The target was a DUF3024 domain-containing protein from Hyphomicrobiales, or possibly one domain of it: MAATMLGMSMGGKAQPNDLDKRRVERALKTRRRYRYVEPAVQPVPGGYRIESACCSRNIDPDGGIVDIALLLFDEEQGQWDLFRKDHGKGLWAWDCRHARLSAVLDVLTFDEHRKFWQ

The starting binder was a nanobody of 126 residues: QVQLVESGGGLVQAGDSLRLSCAASGRTSDLRIMAWFRQAPGKEREFVAAIKLSSGSTYYADSVRGRFTISKDNAKNTVNLRMNSLKSEDTAIYYCAAINTSVRSAIRFPIIYGYWGQGTQVTVSS

Backbone model:
């Protein structure tokens, strides 16, 4: 009981961690677009920064590494925030939040409106 | 195209007060949040305080709550950090930062901030 209460207050694992990094990496393999490039998952304080070789001349004509997405975990609310890169402004733009990592990863990998894999 | 310039750092004694200022210039009309971060030697950059520019709502790290006060001066596009009851562990380079979007849950993470000052040193001797 006491261990369960402590585990509940510590139930959200600190971010980043190796387990969730690997979950992000595996989920990215199911992405609908740009499957011929290998995205990188970079741990950052609070979550993960996702980068990829650019496949769009409009974003980087030289085909360099660009930001795709940023995942940050809100420990207070138990929620994941997903950000897309606004390449025109060079800033992160908030996209959505969900309690489950798998839910934000589904948004990122389905990318229905080409907001991440541009 | 926002430049942030910090001022007011220096050497003080434990227990003293100090006020930092951050002047924003350029395309400041889109800014939504301004914040202070600090970095002590050998440590990661950490959140200190933030203010939402539209509402004046303030947010503080637990380590500074009750001692530090963040405020804004709308007429001068400046944000101030009044630091009271300074301790040796407050010694750090203090950075002003800003973003043009309002993402409350992400306020504490340096990576989300698009604009940064060069920093001002605060040294608290015992």
């Amino acid at each position: 009981m006491a261990a369960t209460m402590l585990g509940m207050s510590m139930g959200g694992k600190a971010q980043p961690n190796d387990l969730d990094k690997r979950r992000v990496e595996r989920a990215l393999k199911t992405r609908r677009r740009y499957r011929y490039v290998e995205p990188a998952v970079q741990p950052v304080p609070g979550g993960y920064r996702i980068e990829s070789a650019c496949c769009s001349r409009n974003i980087d004509p030289d085909g360099g590494i660009v930001d795709i997405a940023l995942l940050l975990f809100d420990e207070e609310q138990g929620q994941w925030d997903l950000f897309r890169k606004d390449h025109g402004k060079g800033l992160w733009a908030w996209d959505c939040r969900h309690a489950r990592l798998s839910a934000v990863l589904d948004v990122l990998t389905f990318d229905e409106h080409r907001k991440f894999w541009q | 195209q926002v430049q942030l310039v910090e001022s007011g750092g220096g050497l003080v004694q434990a227990g003293d007060s100090l006020r930092l200022s951050c002047a924003a210039s350029g395309r400041t009309s889109d800014l939504r949040i301004m914040a202070w971060f600090r970095q002590a030697p050998g440590k990661e950059r950490e959140f200190v305080a933030a203010i939402k520019l539209s509402s004046g709502s303030t947010y503080y790290a637990d380590s500074v709550r009750g001692r530090f006060t963040i405020s804004k001066d709308n007429a001068k596009n400046t944000v101030n950090l009044r630091m009271n009851s300074l301790k040796s562990e407050d010694t750090a380079i203090y950075y002003c930062a800003a973003i043009n979007t309002s993402v409350r849950s992400a306020i504490r993470f340096p990576i989300i901030y698009g604009y940064w000052g060069q920093g001002t040193q605060v040294t608290v001797s015992s």

The site consisted of target strands and their adjoining loops, and the nanobody met it through CDR3. Binder V103 and I112 lay against an aromatic patch formed by the target's F83, W92 and W94. Binder F109 covered the target's P45, G46 and L72, while binder I111 rested on R49 and L70. At a charged part of the site, binder S105 touched the target's D74 and hydrogen-bonded to D81 and R97.

Residues are numbered sequentially along each chain, with no antibody numbering scheme, and all edits were made in the binder. Every structure and every effect on binding described here was computed, and none was measured.

## Round 1: F109W

For binding to the target, F109W was predicted to be inconsequential. Like the phenylalanine before it, the tryptophan lay over the target's P45, G46 and L72. Proline and glycine offer a shallow surface that suits a flat ring, and the larger ring reached no new partner. The starting design remained the running best.

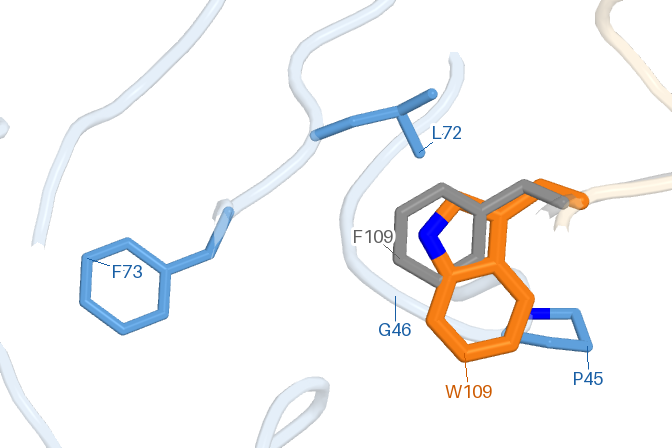
F109W beside the target's P45, G46, L72 and F73, with the old side chain in gray, the new one in orange and target residues in blue. Each close-up shows one of several predicted models, with close polar atoms joined by dashes; some don't hold up in repeat predictions, and the text doesn't count them.

## Round 2: I111N+I112L+Y115L

Relative to the running best, I111N+I112L+Y115L was likely to be highly detrimental to binding. Binder I111 had rested on the target's R49 and L70, I112 on F83 and W92, and Y115 had grazed L91. The variant could not be placed reliably on the target, so its contacts were unknown. A polar amide beside the target's L70 was a plausible liability, but the three edits could not be separated. None was kept.

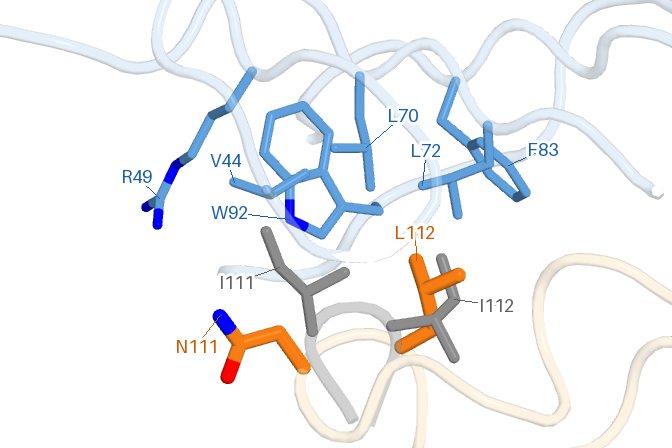
I111N and I112L, with the target's V44, R49, L70, L72, F83 and W92.

## Round 3: S105R+F109N+I112L

Against the running best, S105R+F109N+I112L was predicted to leave the nanobody a much poorer binder. Binder S105 had hydrogen-bonded to the target's D81 and R97. The arginine lay along D81, W94 and R97 without those bonds, bringing its positive charge close to that of R97. Binder N109 hydrogen-bonded to the backbone of the target's P45 and still touched L72, but no longer covered G46.

Binder L112 kept the contacts with F83 and W92, and binder N100 and T101 gained contact with the target's L91. Charge repulsion and the missing ring could each have outweighed these gains. The edits were discarded.

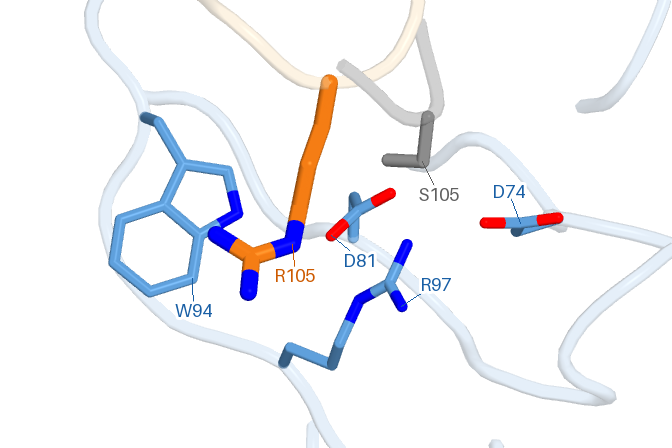
S105R among the target's D74, D81, W94 and R97.

## Round 4: V103Y+I111V+I112W

V103Y+I111V+I112W probably made a far worse binder. Binder V103 and I112 had shared the target's F83, with W94 and W92 as their respective second partners, and I111 had met R49 and L70. No dependable bound arrangement emerged for the variant. Two large rings may have crowded a patch that compact side chains already covered, and shortening residue 111 may have cost contact as well. The running best was unchanged.

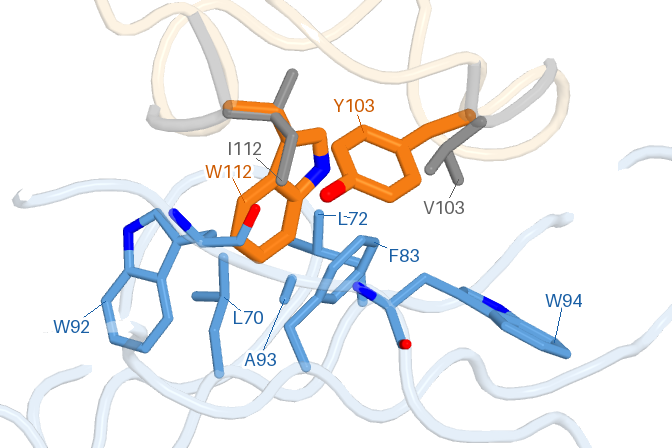
V103Y and I112W, with the variant laid onto the earlier design's pose, near the target's L70, L72, F83, W92 and W94.

## Round 5: N100D+F109Y+P110E

N100D+F109Y+P110E was computed to be beneficial for binding. Binder N100 had only brushed the target's L91, whereas the aspartate formed a salt bridge with K89. Y109 preserved the ring's contacts with the target's P45, G46 and L72. Neither proline nor glutamate at binder position 110 made lasting contact.

The new charge pair was the most visible explanation, although the added hydroxyl or the removal of proline's backbone constraint could also have contributed. All three edits were carried into the new running best.

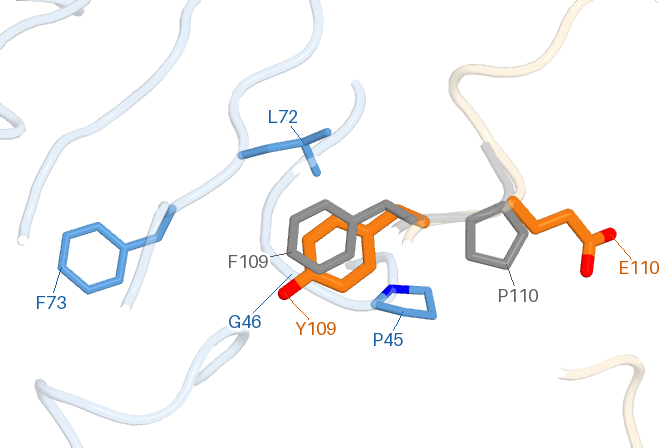
F109Y and P110E, with the target's P45, G46, L72 and F73.

## Round 6: D100H

Compared with the running best, D100H was likely detrimental to binding. The salt bridge to the target's K89 gave way to contact between the histidine and L91. The change spread along CDR3: binder R104 gained contact and a backbone hydrogen bond with the target's W94, S105 traded D74 for F83, and Y115 lost L91.

Histidine is bulkier than aspartate and mostly uncharged, so the cost may have come from the lost charge pair, the rearranged loop, or both. D100 was retained.

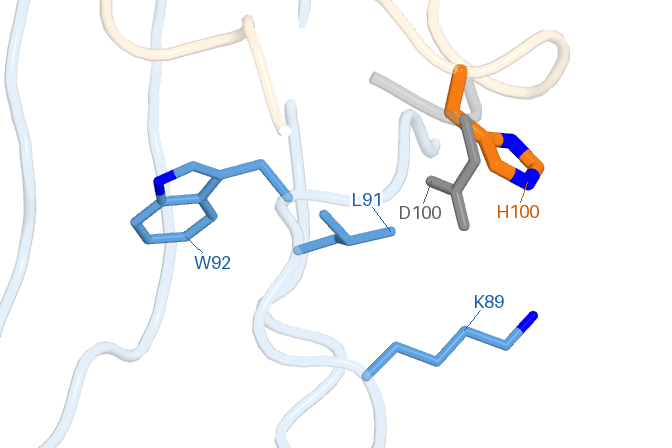
D100H beside the target's K89, L91 and W92.

## Round 7: I99L

I99L was predicted to leave binding essentially unchanged. Neither isoleucine nor leucine at this CDR3 position held any steady contact with the target. The swap preserved size and hydrophobicity while moving a branch point, which the binder apparently tolerated. The running best stayed as it was.

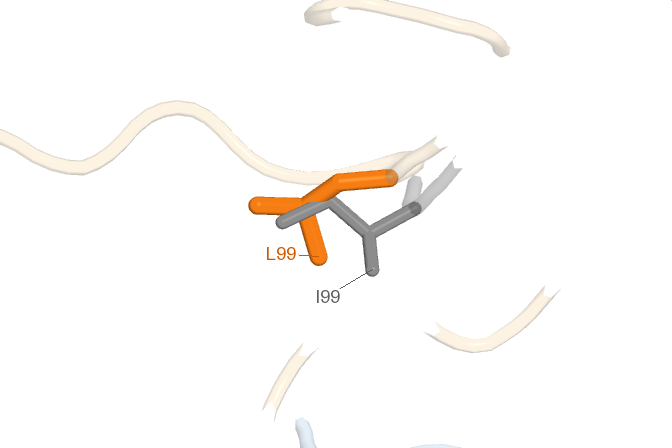
I99L, with no target residue close enough to be drawn.

## Round 8: S29F

S29F was probably a neutral change for binding. The position lay in CDR1, and neither the serine nor the much larger phenylalanine engaged the target. With no target surface to cover, the ring had little to offer directly. It was not adopted in this round.

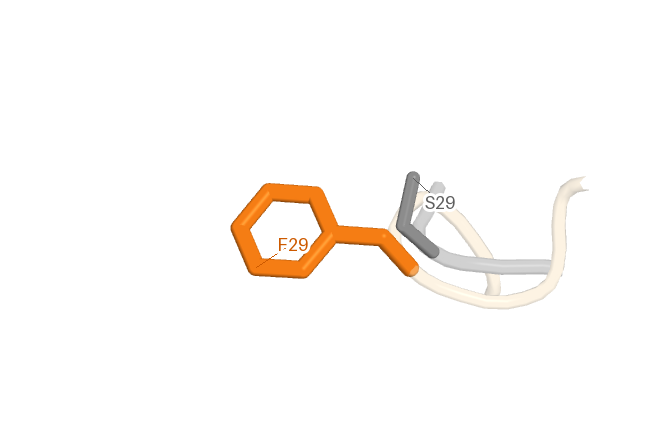
S29F, with no target residue near enough to be shown.

## Round 9: S102M+Y109V+Y115D

For binding to the target, S102M+Y109V+Y115D was predicted to be severely harmful. Binder S102 had skimmed the target's W94, Y109 had covered P45, G46 and L72, and Y115 had leaned on L91. The variant's position on the target was too uncertain for contacts to be read.

The edits removed two rings from nonpolar partners, replacing one with a charge, and lengthened a small side chain near the target's W94. Any of these could have unsettled the loop, and none was carried forward.

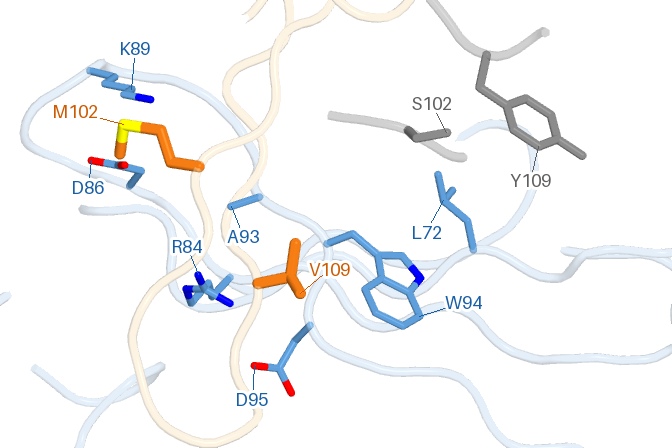
Y109V and S102M, with the variant laid onto the earlier design's pose, among target residues including L72, K89, A93, W94 and D95.

## Round 10: I111L

Relative to the running best, I111L was likely to weaken binding greatly. Binder I111 had touched the target's V44, R49 and L70, and leucine kept V44 and L70 but lost R49. So small a change in contacts hardly accounted for the size of the effect.

Because the two side chains are isomers, the result suggested a requirement for shape. Isoleucine branches next to the backbone, which affects both how it fills a recess and which loop conformations it favors. I111 was retained.

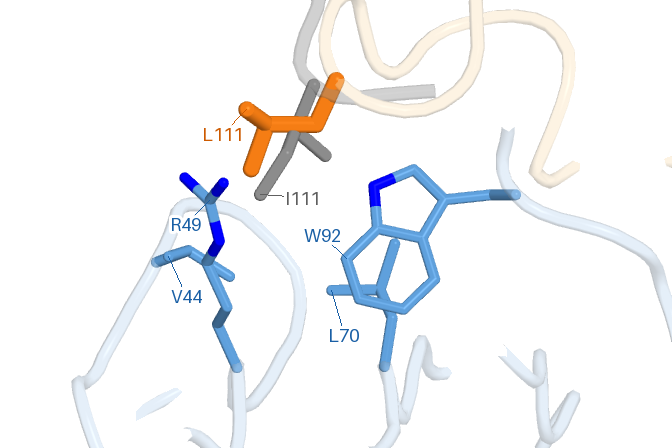
I111L against the target's V44, R49, L70 and W92.

## Round 11: S29F+I99L+I107V

Against the running best, S29F+I99L+I107V was predicted to make the nanobody a better binder. None of the three positions made sustained contact with the target before or after. Elsewhere, binder T101 gained contact with the target's W94, and S105 lost contact with D74.

S29F and I99L had each been neutral alone, which pointed to I107V or to the combination, but I107V was never tested by itself. The contacts gave no clear explanation, and an indirect adjustment of CDR3 was one possibility. All three edits entered the running best.

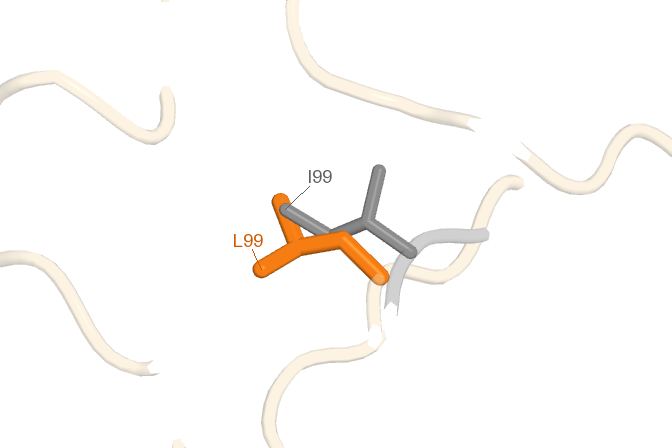
I99L, one of this round's edits, with no target residue within drawing distance.

## Round 12: I111M

I111M probably gave a much weaker binder. In the running best, I111 touched the target's V44 and L70. Methionine kept both and also reached R49, so the contacts did not explain the decline.

Leucine had lost R49 and methionine had gained it, yet both fared badly. Both lack isoleucine's branch near the backbone, which supported the inference that its particular shape mattered more than hydrophobicity or reach. The edit was dropped.

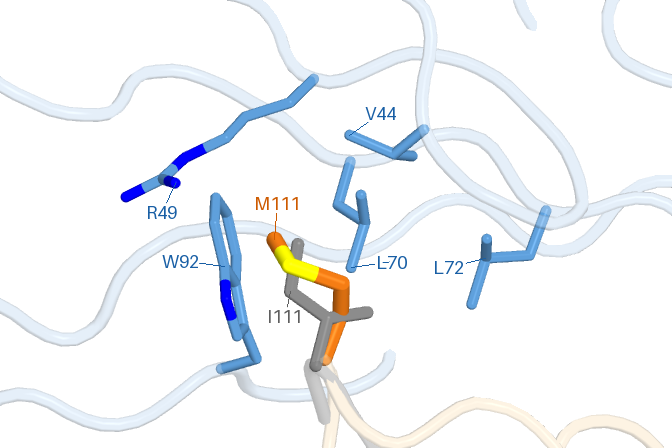
I111M with the target's V44, R49, L70, L72 and W92.

## Round 13: A106V

A106V was computed to benefit binding. The alanine had made only glancing contact with the target's L72, D81 and F83, whereas valine settled against L72 and D74. Its extra methyl groups plausibly filled space that alanine had left open beside the target's leucine.

The gain came despite losses elsewhere. The salt bridges from binder D100 to target K89 and from binder R108 to target E76 disappeared, as did a hydrogen bond from binder T101 to the backbone of target W94. Close nonpolar fit appeared to count for more than these polar links. V106 joined the running best.

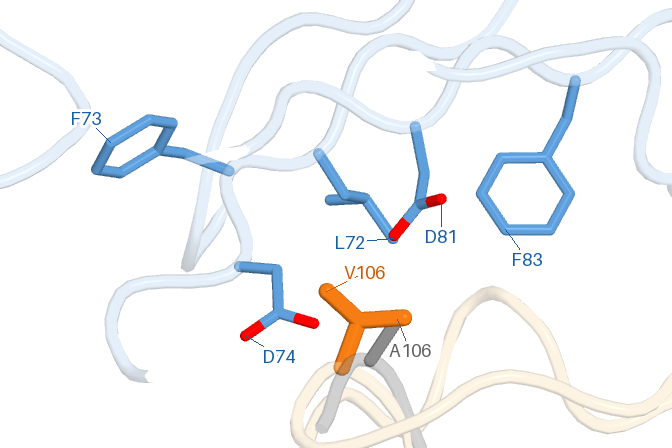
A106V among the target's L72, F73, D74, D81 and F83.

## Round 14: V106P+R108N+Y115A

Measured against the running best only in the model, V106P+R108N+Y115A was likely very detrimental to binding. Proline at 106 gave up the target's L72 and D74 and merely grazed D81. Alanine at 115 lost the tyrosine's contact with the target's L91, and position 108 had no steady partner with either side chain.

Binder Y109 gained a hydrogen bond to the backbone of target F73, but R104 lost the target's Q77 and S105 lost E76. Reduced nonpolar contact and proline's restriction of the backbone were both plausible causes. None of the edits was kept.

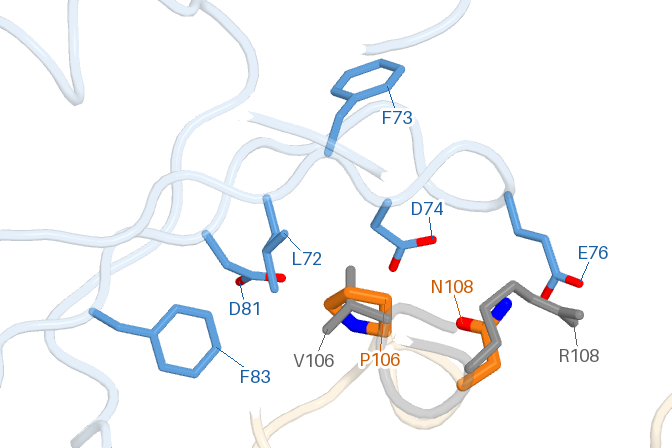
V106P and R108N near the target's L72, F73, D74, E76, D81 and F83.

## Round 15: D100A

D100A was predicted to leave the nanobody about as good a binder as the running best. By this stage D100 only brushed the target's K89 and L91, and alanine made no lasting contact. The salt bridge had already gone in round 13, so there was probably little to lose. The histidine of round 6, by contrast, had replaced an intact bridge and added bulk. D100 stayed.

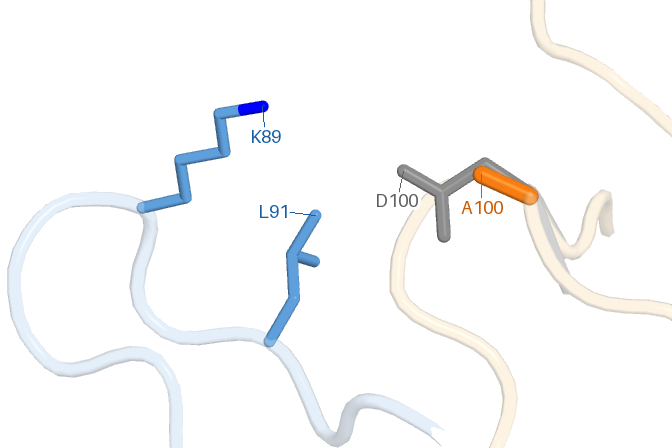
D100A beside the target's K89 and L91.

## The final design

The best design overall was that of round 13, which carried S29F+I99L+N100D+A106V+I107V+F109Y+P110E. It was predicted to bind far better than the start, with a confidently modelled interface.

Its sequence was: QVQLVESGGGLVQAGDSLRLSCAASGRTFDLRIMAWFRQAPGKEREFVAAIKLSSGSTYYADSVRGRFTISKDNAKNTVNLRMNSLKSEDTAIYYCAALDTSVRSVVRYEIIYGYWGQGTQVTVSS

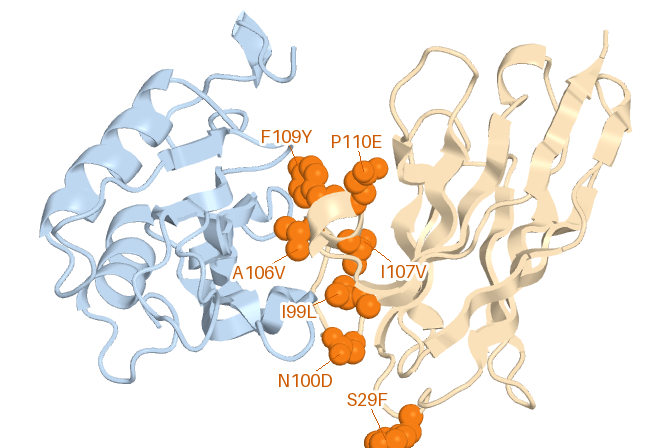
The whole final complex, with the target in pale blue, the binder in pale orange and the side chains that differ from the start as orange spheres.

## What the target wanted

The predictions favored a CDR3 that fitted closely over the target's nonpolar surface. Binder position 111, against the target's L70, did best with isoleucine, and even leucine or methionine was very costly. Position 106 favored valine over alanine beside the target's L72 and D74. Position 109 suited an aromatic ring over the target's P45, G46 and L72, with phenylalanine, tryptophan and tyrosine all accommodated.

On less direct evidence, the predictions also favored compact V103 and I112 on the target's F83, tyrosine at 115 on L91, and a small polar S105, which ended up hydrogen-bonded to D74 and touching E76. Binder T101 on the target's W94 and R104 on Q77 completed the interface, although R104 sat near the like charge of target R97. Position 100 accepted aspartate or alanine in the final setting, while histidine had been unfavorable earlier.

The clearest thing to avoid was replacing I111. Large rings at 103 and 112, arginine at 105, proline at 106 and loss of the ring at 109 or 115 also warranted caution, though each appeared only alongside other edits in designs predicted to bind much worse.